# Side-chain replacements in a minibinder against a bacterial solute-binding protein

A surface that mixes exposed hydrophobic side chains with charged ones asks a binder to cover the first without leaving the second short of polar partners. The site examined here is such a surface, with leucines and a phenylalanine lying among arginines, glutamates and threonines. It belongs to a solute-binding protein family 3/N-terminal domain-containing protein from Gammaproteobacteria, and the sequence may represent one domain of it.

Target sequence: MKALPRRLAGLPVALALLAAGATSHAEPLLQHAVERGSLNICTADEFPPFKRYDKDGQASGLIQDLILDLHQRLAAQVVQPLKLQLVQVTPLNRLLFLNQGRCELLVTSLLDTPARRREVDFVSPGYYSSAATVFAPRSTRIDSWEALHGKTLCAPLTSVWVRPYEARYGIEFVSFGGLPEMRKALLDGRCLGALGDDVLYRSLAQEPGWRDFEVKLPGQDPAPWGIALRKEQPALRDAVAAIVRDWHASGRIVALEQHYHLPPNPWVAEQHAHYAQPQPAGQP

Starting binder, 66 residues: MDIVEFLSKIDEKELKEEFVRFLREKLGDEEEVKKLERIIQTEDPDGNPEFMRYYKEFLKELSKRL

Computed backbone of the complex, before any changes:
Amino acid sequence: MKALPRRLAGLPVALALLAAGATSHAEPLLQHAVERGSLNICTADEFPPFKRYDKDGQASGLIQDLILDLHQRLAAQVVQPLKLQLVQVTPLNRLLFLNQGRCELLVTSLLDTPARRREVDFVSPGYYSSAATVFAPRSTRIDSWEALHGKTLCAPLTSVWVRPYEARYGIEFVSFGGLPEMRKALLDGRCLGALGDDVLYRSLAQEPGWRDFEVKLPGQDPAPWGIALRKEQPALRDAVAAIVRDWHASGRIVALEQHYHLPPNPWVAEQHAHYAQPQPAGQP
Amino acid sequence: MDIVEFLSKIDEKELKEEFVRFLREKLGDEEEVKKLERIIQTEDPDGNPEFMRYYKEFLKELSKRL
């Protein structure tokens, strides 16, 4: 008799529909954000115009505009309202905040490196890129990395280039607490120049009070800025990756560079050209 | 108060001082303490496995006092 198979056929269809509905918006970490009522994004201050806070605590800049778009697109993927909550972080707490679930994402000028991937995951592709350079007064002569042997450079707190460059070039590094201290150290001659991100220093040189300073060397040892997240979240990683690919394909980041009067980043231009190409037919 | 809430409220300079104090008590070797302290000041703590091991241990110990 065929009555038993027809009853079972109805169950497979119902199970398939339930499974499809359960996978559309039920990601573990987005589920937690929805239950909390907020998407928490860890972020930090950067050199203007990448990110800054005004006197009323409102954030602005290129990184902030990308955070706002990221929130808008992720919130559109869930039914319940999802507020944006910015969480200020420091070098010592940012990876813990991700791994303990205080933030779903970390969005800042964080270089994506194999060493950091031991602790967290990164979205691929990155959304920006920087390389090592030396920043110094226009009057200071720096012709090569090799000429810096035995010289003292200022370094920002937590630099991926300090240890390898000390070993490679014999440079002595001293830290500084922030831009005012760095500026004083450079002008007083305590440092010959400052090691750091070429794109950050190039934008800083356009700011009032910094126009007497310049980037001295072509960028070296580049790495992308990656959005970071806790490991073992492939659904969230893939959702953010699709957004970042669309930022590149649409030229969103190129447009933000123009809006903020930043020098064009050749890596960003390359990503735009790559992702703007027509996709091969993957589905009928 | 859990460790994440505490880290949200503590000053970064004060946190660094607490960690260095922990290292001195644990290691008893000023040369090793100075090496680890330099990582906080100028290098890449996120990318240093030895630093991360001590820092995670520090956070665990700190959590017991909260």

All structures and outcomes below are model predictions, and none has been checked by experiment. Each candidate is built from, and compared with, the current lead, which is initially the starting binder.

## Glutamine in place of Phe51, leucine in place of Lys56

This candidate is a large regression in predicted binding, and the model cannot place it reliably on the target. In the current lead, binder Phe51 grazes target Leu92, and Lys56 forms a salt bridge with target Glu119. Leucine cannot supply that charge, but either replacement could be responsible. Neither is kept.

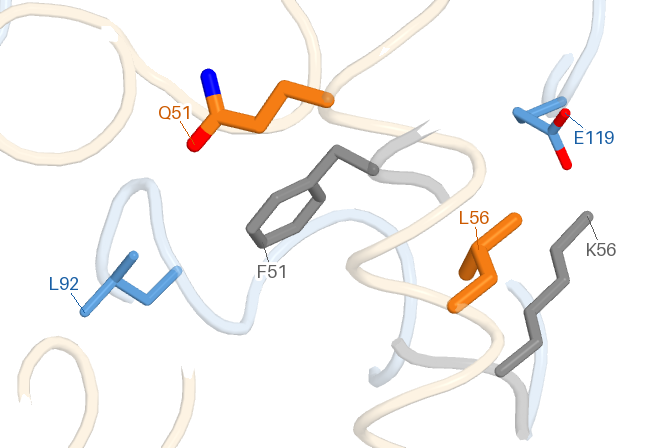
Glutamine in place of Phe51 and leucine in place of Lys56 near target Leu92 and Glu119, with old side chains gray, new ones orange and target residues blue. Dashes in these pictures mark polar contacts in a single prediction; the text follows the consensus of the predictions, so the two can differ.

## Methionine in place of Glu12, serine in place of Lys56

With these replacements, predicted affinity falls far behind the current lead, and no dependable pose emerges. Binder Glu12 hydrogen-bonds to target Thr90 and rests against Thr90 and Leu92. Methionine is a poor hydrogen-bond partner and serine cannot form the salt bridge to target Glu119, so both are plausible causes. Both are discarded.

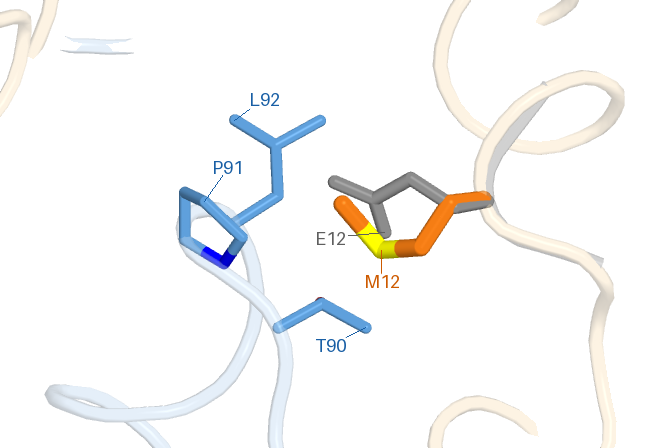
Methionine in place of Glu12, overlaid on the earlier pose beside target Thr90, Pro91 and Leu92.

## Arginine in place of Glu12

Modelled binding moves sharply downward, again without a reliable pose, and the replacement is dropped. Here the loss belongs to binder position 12 alone. Arginine is longer, opposite in charge and a hydrogen-bond donor, which suggests that target Thr90 is better served by a compact acceptor.

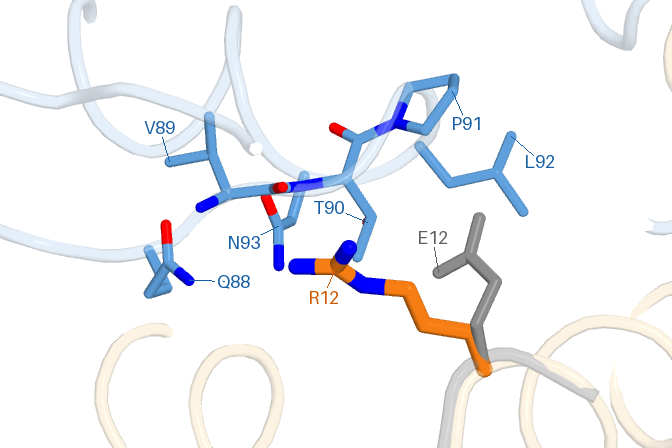
Arginine in place of Glu12, overlaid on the earlier pose beside target residues Gln88 to Asn93.

## Methionine in place of Leu7

The model predicts an improvement, and this candidate becomes the current lead. Binder Leu7 lies against target Leu96 and Phe97. Methionine holds those contacts and also reaches Asn93, although binder Leu59 loses touch with Leu96. A flexible hydrophobic chain may simply fit this patch more comfortably than leucine does.

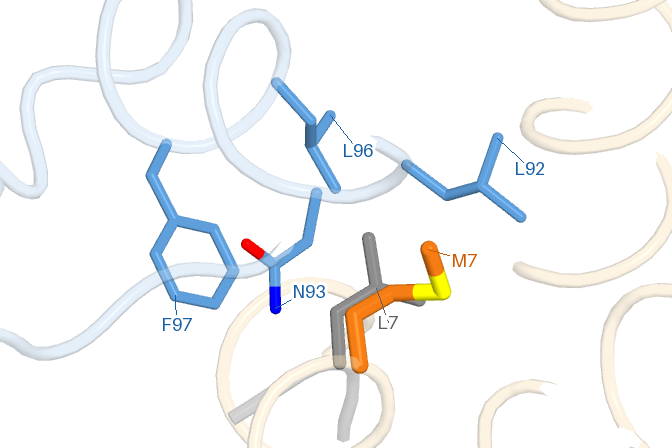
Methionine in place of Leu7, with target Leu92, Asn93, Leu96 and Phe97.

## Glutamine in place of Glu43, tyrosine in place of Asp46

Computed affinity comes out far behind, and the binder's position becomes uncertain. In the current lead, binder Glu43 pairs with target Arg163 and makes a backbone hydrogen bond to Ser159, though it lies near the like-charged Glu166. Binder Asp46 pairs with target Arg94 and touches Leu95. Removing both charges beside arginines probably hurts, but their shares cannot be separated. Both acids stay.

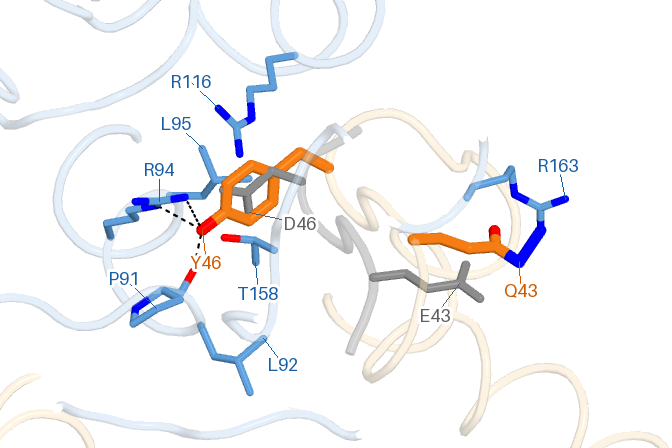
Tyrosine in place of Asp46 and glutamine in place of Glu43, with target residues including Arg94, Leu95, Arg116 and Arg163.

## Leucine in place of Ile3

Predicted binding moves in neither direction to any real extent. Binder Ile3 only brushes target Leu96, whereas leucine settles against it, and the backbone of binder Gly47 gains a hydrogen bond to target Arg118. These additions bring no evident benefit, so Ile3 remains.

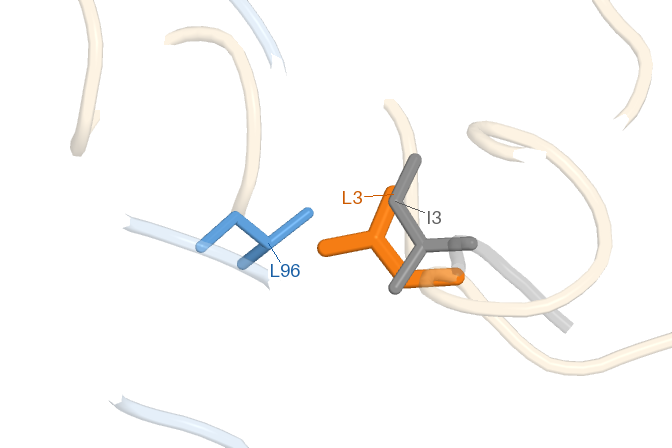
Leucine in place of Ile3, with target Leu96.

## Valine in place of Met7, alanine in place of Ile40, glutamate in place of Pro49

Together these give a predicted improvement and are carried forward. Binder Val7 retains target Leu96 but gives up Asn93 and Phe97, so methionine's longer reach is evidently dispensable in this setting. Ala40 loses the contact that isoleucine made with target Leu92. Glu49 lies against target Arg118, as proline did, and adds a salt bridge to it.

The pose also shifts. Binder Asp44 pairs with target Arg94, and binder Pro45 meets target Pro91 and Leu92. Meanwhile binder Arg38 loses its salt bridge to target Glu166, and binder Glu43 loses its backbone bond to target Ser159 and its packing on Arg163. The new charge pairs are an attractive explanation, but no single replacement can be credited.

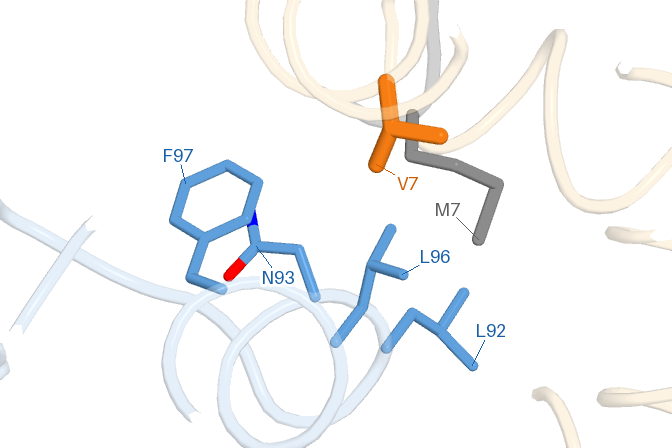
Valine in place of Met7, with target Leu92, Asn93, Leu96 and Phe97.

## Leucine in place of Pro45, arginine in place of Lys56

This pair leaves predicted affinity far below the current lead and is rejected. Binder Leu45 touches target Pro91 and Leu92 just as proline does, and Arg56 preserves the salt bridge to target Glu119. The contacts therefore do not explain the loss.

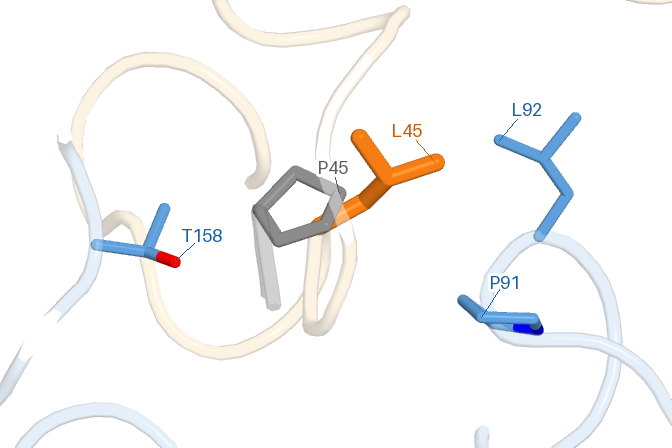
Leucine in place of Pro45, with target Pro91, Leu92 and Thr158.

## Leucine in place of Tyr55

The modelled direction is steeply downward, and tyrosine stays. Binder Tyr55 both covers target Leu92 and hydrogen-bonds to its backbone, while leucine has no hydroxyl and hardly reaches it. The pose shifts: binder Asp44 gains contact with target Arg116, but binder Val4, Ser8 and Pro45 lose target Arg102, Phe97 and Leu92, respectively. Tyrosine appears to anchor the binder through its reach and its hydroxyl.

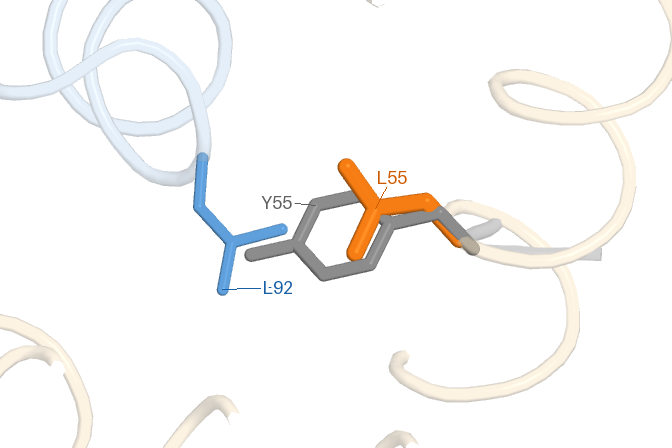
Leucine in place of Tyr55 beside target Leu92, with the earlier binder overlaid on the new pose.

## Asparagine in place of Ser8, arginine in place of Lys16, threonine in place of Asp46

The prediction is a large regression, with no trustworthy pose, and none of these is kept. In the current lead, binder Ser8 touches target Phe97, and binder Lys16 lies along target Leu92. Binder Asp46 forms salt bridges with target Arg94 and Arg116, which neutral threonine cannot do. That is a likely cause, although the bulkier residues at positions 8 and 16 may contribute.

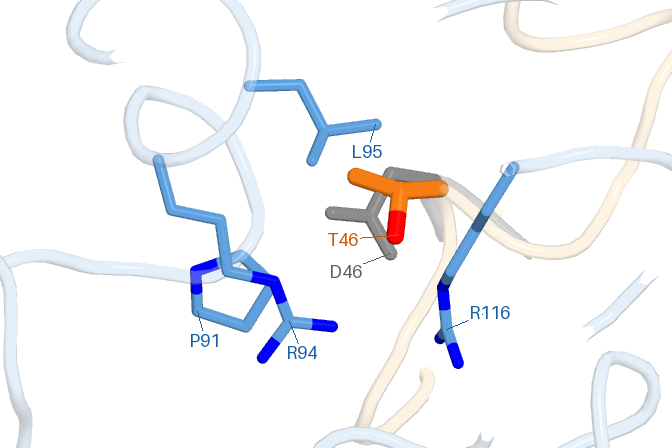
Threonine in place of Asp46, overlaid on the earlier pose beside target Pro91, Arg94, Leu95 and Arg116.

## Glutamine in place of Val4

Expected affinity trails the current lead by a wide margin, so valine is retained. Binder Val4 sits against target Phe97, Gln100 and Arg102. Glutamine gains a hydrogen bond to Gln100 but leaves Phe97. As the pose shifts, binder Asp44 meets target Val160 and loses its salt bridge to Arg94. The new polar bond apparently cannot repay the lost hydrophobic packing and the displacement.

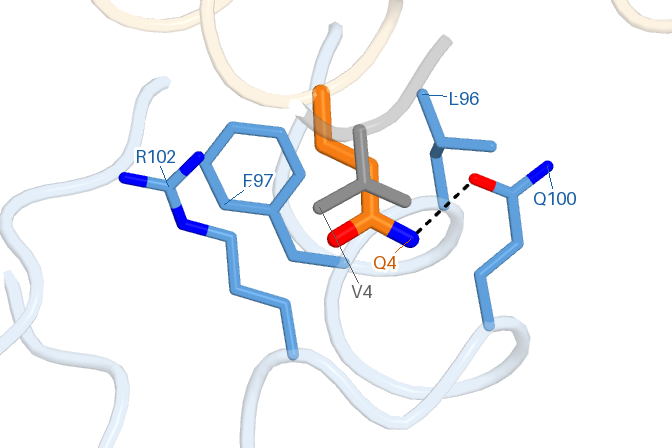
Glutamine in place of Val4, with target Leu96, Phe97, Gln100 and Arg102.

## Aspartate in place of Glu12

Computed binding stays about level, and Glu12 remains. Aspartate keeps the contacts with target Thr90 and Leu92 and adds a hydrogen bond to the Leu92 backbone. In the shifted pose, binder Val4 gains target Leu96 and binder Thr42 gains target Ser159 and Val162. Binder Asp44, however, loses target Arg94, and binder Pro45 loses target Pro91 and Leu92. Set beside the arginine and methionine candidates, this suggests that the carboxylate matters more than its exact reach.

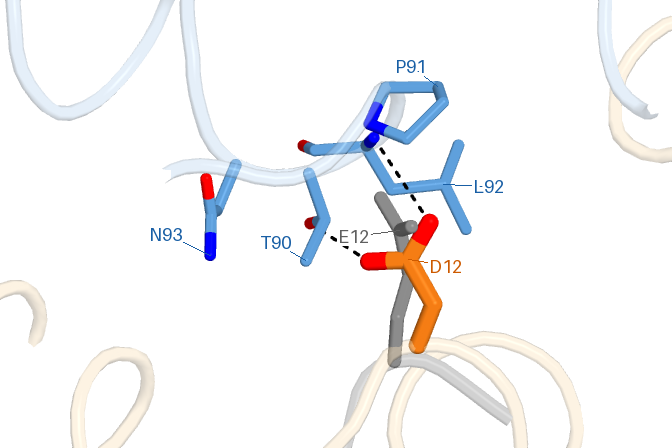
Aspartate in place of Glu12 beside target Thr90, Pro91, Leu92 and Asn93, with the earlier binder overlaid on the new pose.

## Serine in place of Thr42, glutamine in place of Gly47

The model scores this as an improvement, making it the current lead. Binder position 42 is marginal to the interface with either residue. Gly47 only skims target Ala115 and Arg116, whereas glutamine hydrogen-bonds to Thr113 and lies against Thr113 and Arg116. Binder Arg38 also gains contact with target Leu157. Glutamine filling a polar gap is a reasonable explanation, but it is not tested apart from serine.

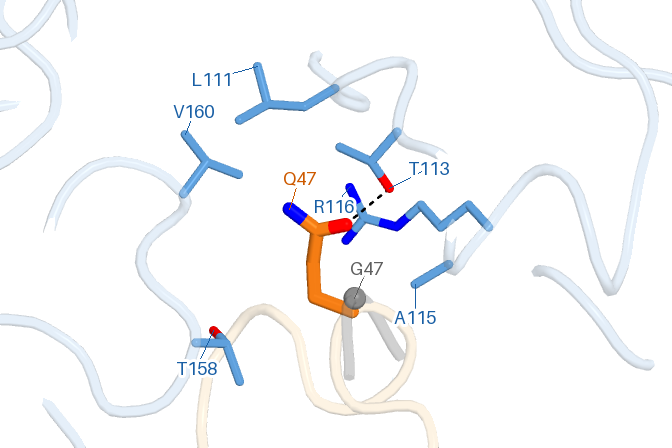
Glutamine in place of Gly47, with target residues including Thr113, Ala115 and Arg116.

## Lysine in place of Glu43, aspartate in place of Asn48

Predicted affinity comes out roughly even, and neither replacement is adopted. Binder position 43 now hydrogen-bonds to target Arg94 through its backbone, which lysine does equally well. Position 48 scarcely meets target Thr158 with either residue. Charge changes seem to be tolerated where side chains engage the target so little.

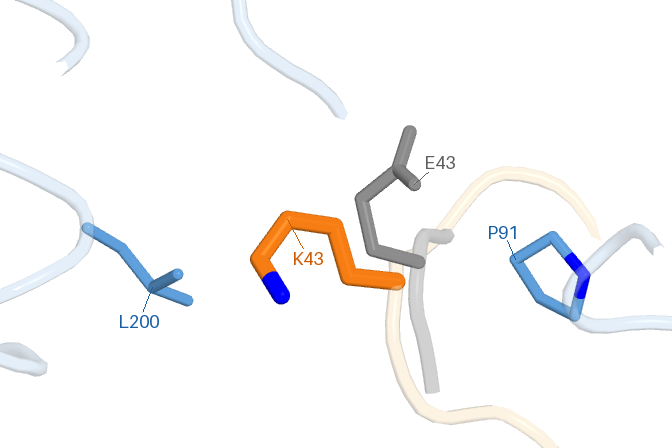
Lysine in place of Glu43, with target Pro91 and Leu200.

## The resulting design

The best design overall carries Val7, Ala40, Ser42, Gln47 and Glu49. It is predicted to bind far better than the starting binder, with a confidently modelled interface.

Final sequence: MDIVEFVSKIDEKELKEEFVRFLREKLGDEEEVKKLERIAQSEDPDQNEEFMRYYKEFLKELSKRL

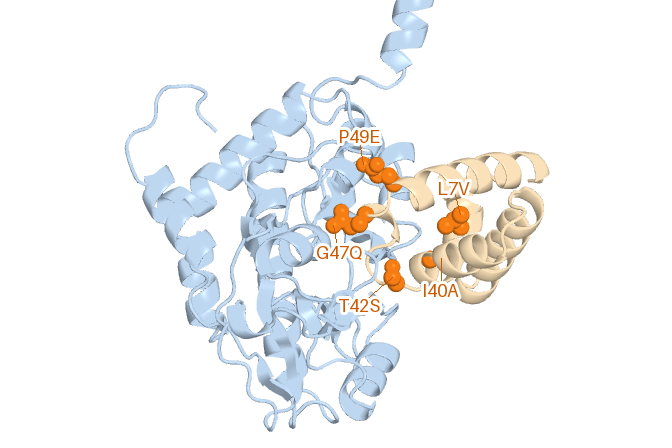
The whole final complex, with the target pale blue, the binder pale orange and side chains that differ from the start as orange spheres.

## What the target asks of a binder

Around target Thr90 and Leu92, the predictions favor an acid at binder position 12 and tyrosine at 55, supported by Lys16, Pro45 and Phe51. On target Leu96 and Phe97, they favor hydrophobic side chains at binder positions 4 and 7. Single replacements give the clearest warnings: avoid glutamine at 4, arginine at 12 and leucine at 55.

On the charged part of the site, the favored design sets binder Asp44 and Asp46 against target Arg94 and Arg116, Glu49 against Arg118, Lys56 against Glu119 and Arg38 against Glu181. Binder Gln47 supplies a polar partner for target Thr113. This evidence is less direct, because Asp44 and Arg38 are never varied and the others change only in combinations. Still, every candidate that replaces Asp46 or Lys56 is predicted to fare far worse, so both are best preserved. Overall, the predictions favor hydrophobic cover and matched charges held in place together, and an added hydrogen bond does not help when it comes at their expense.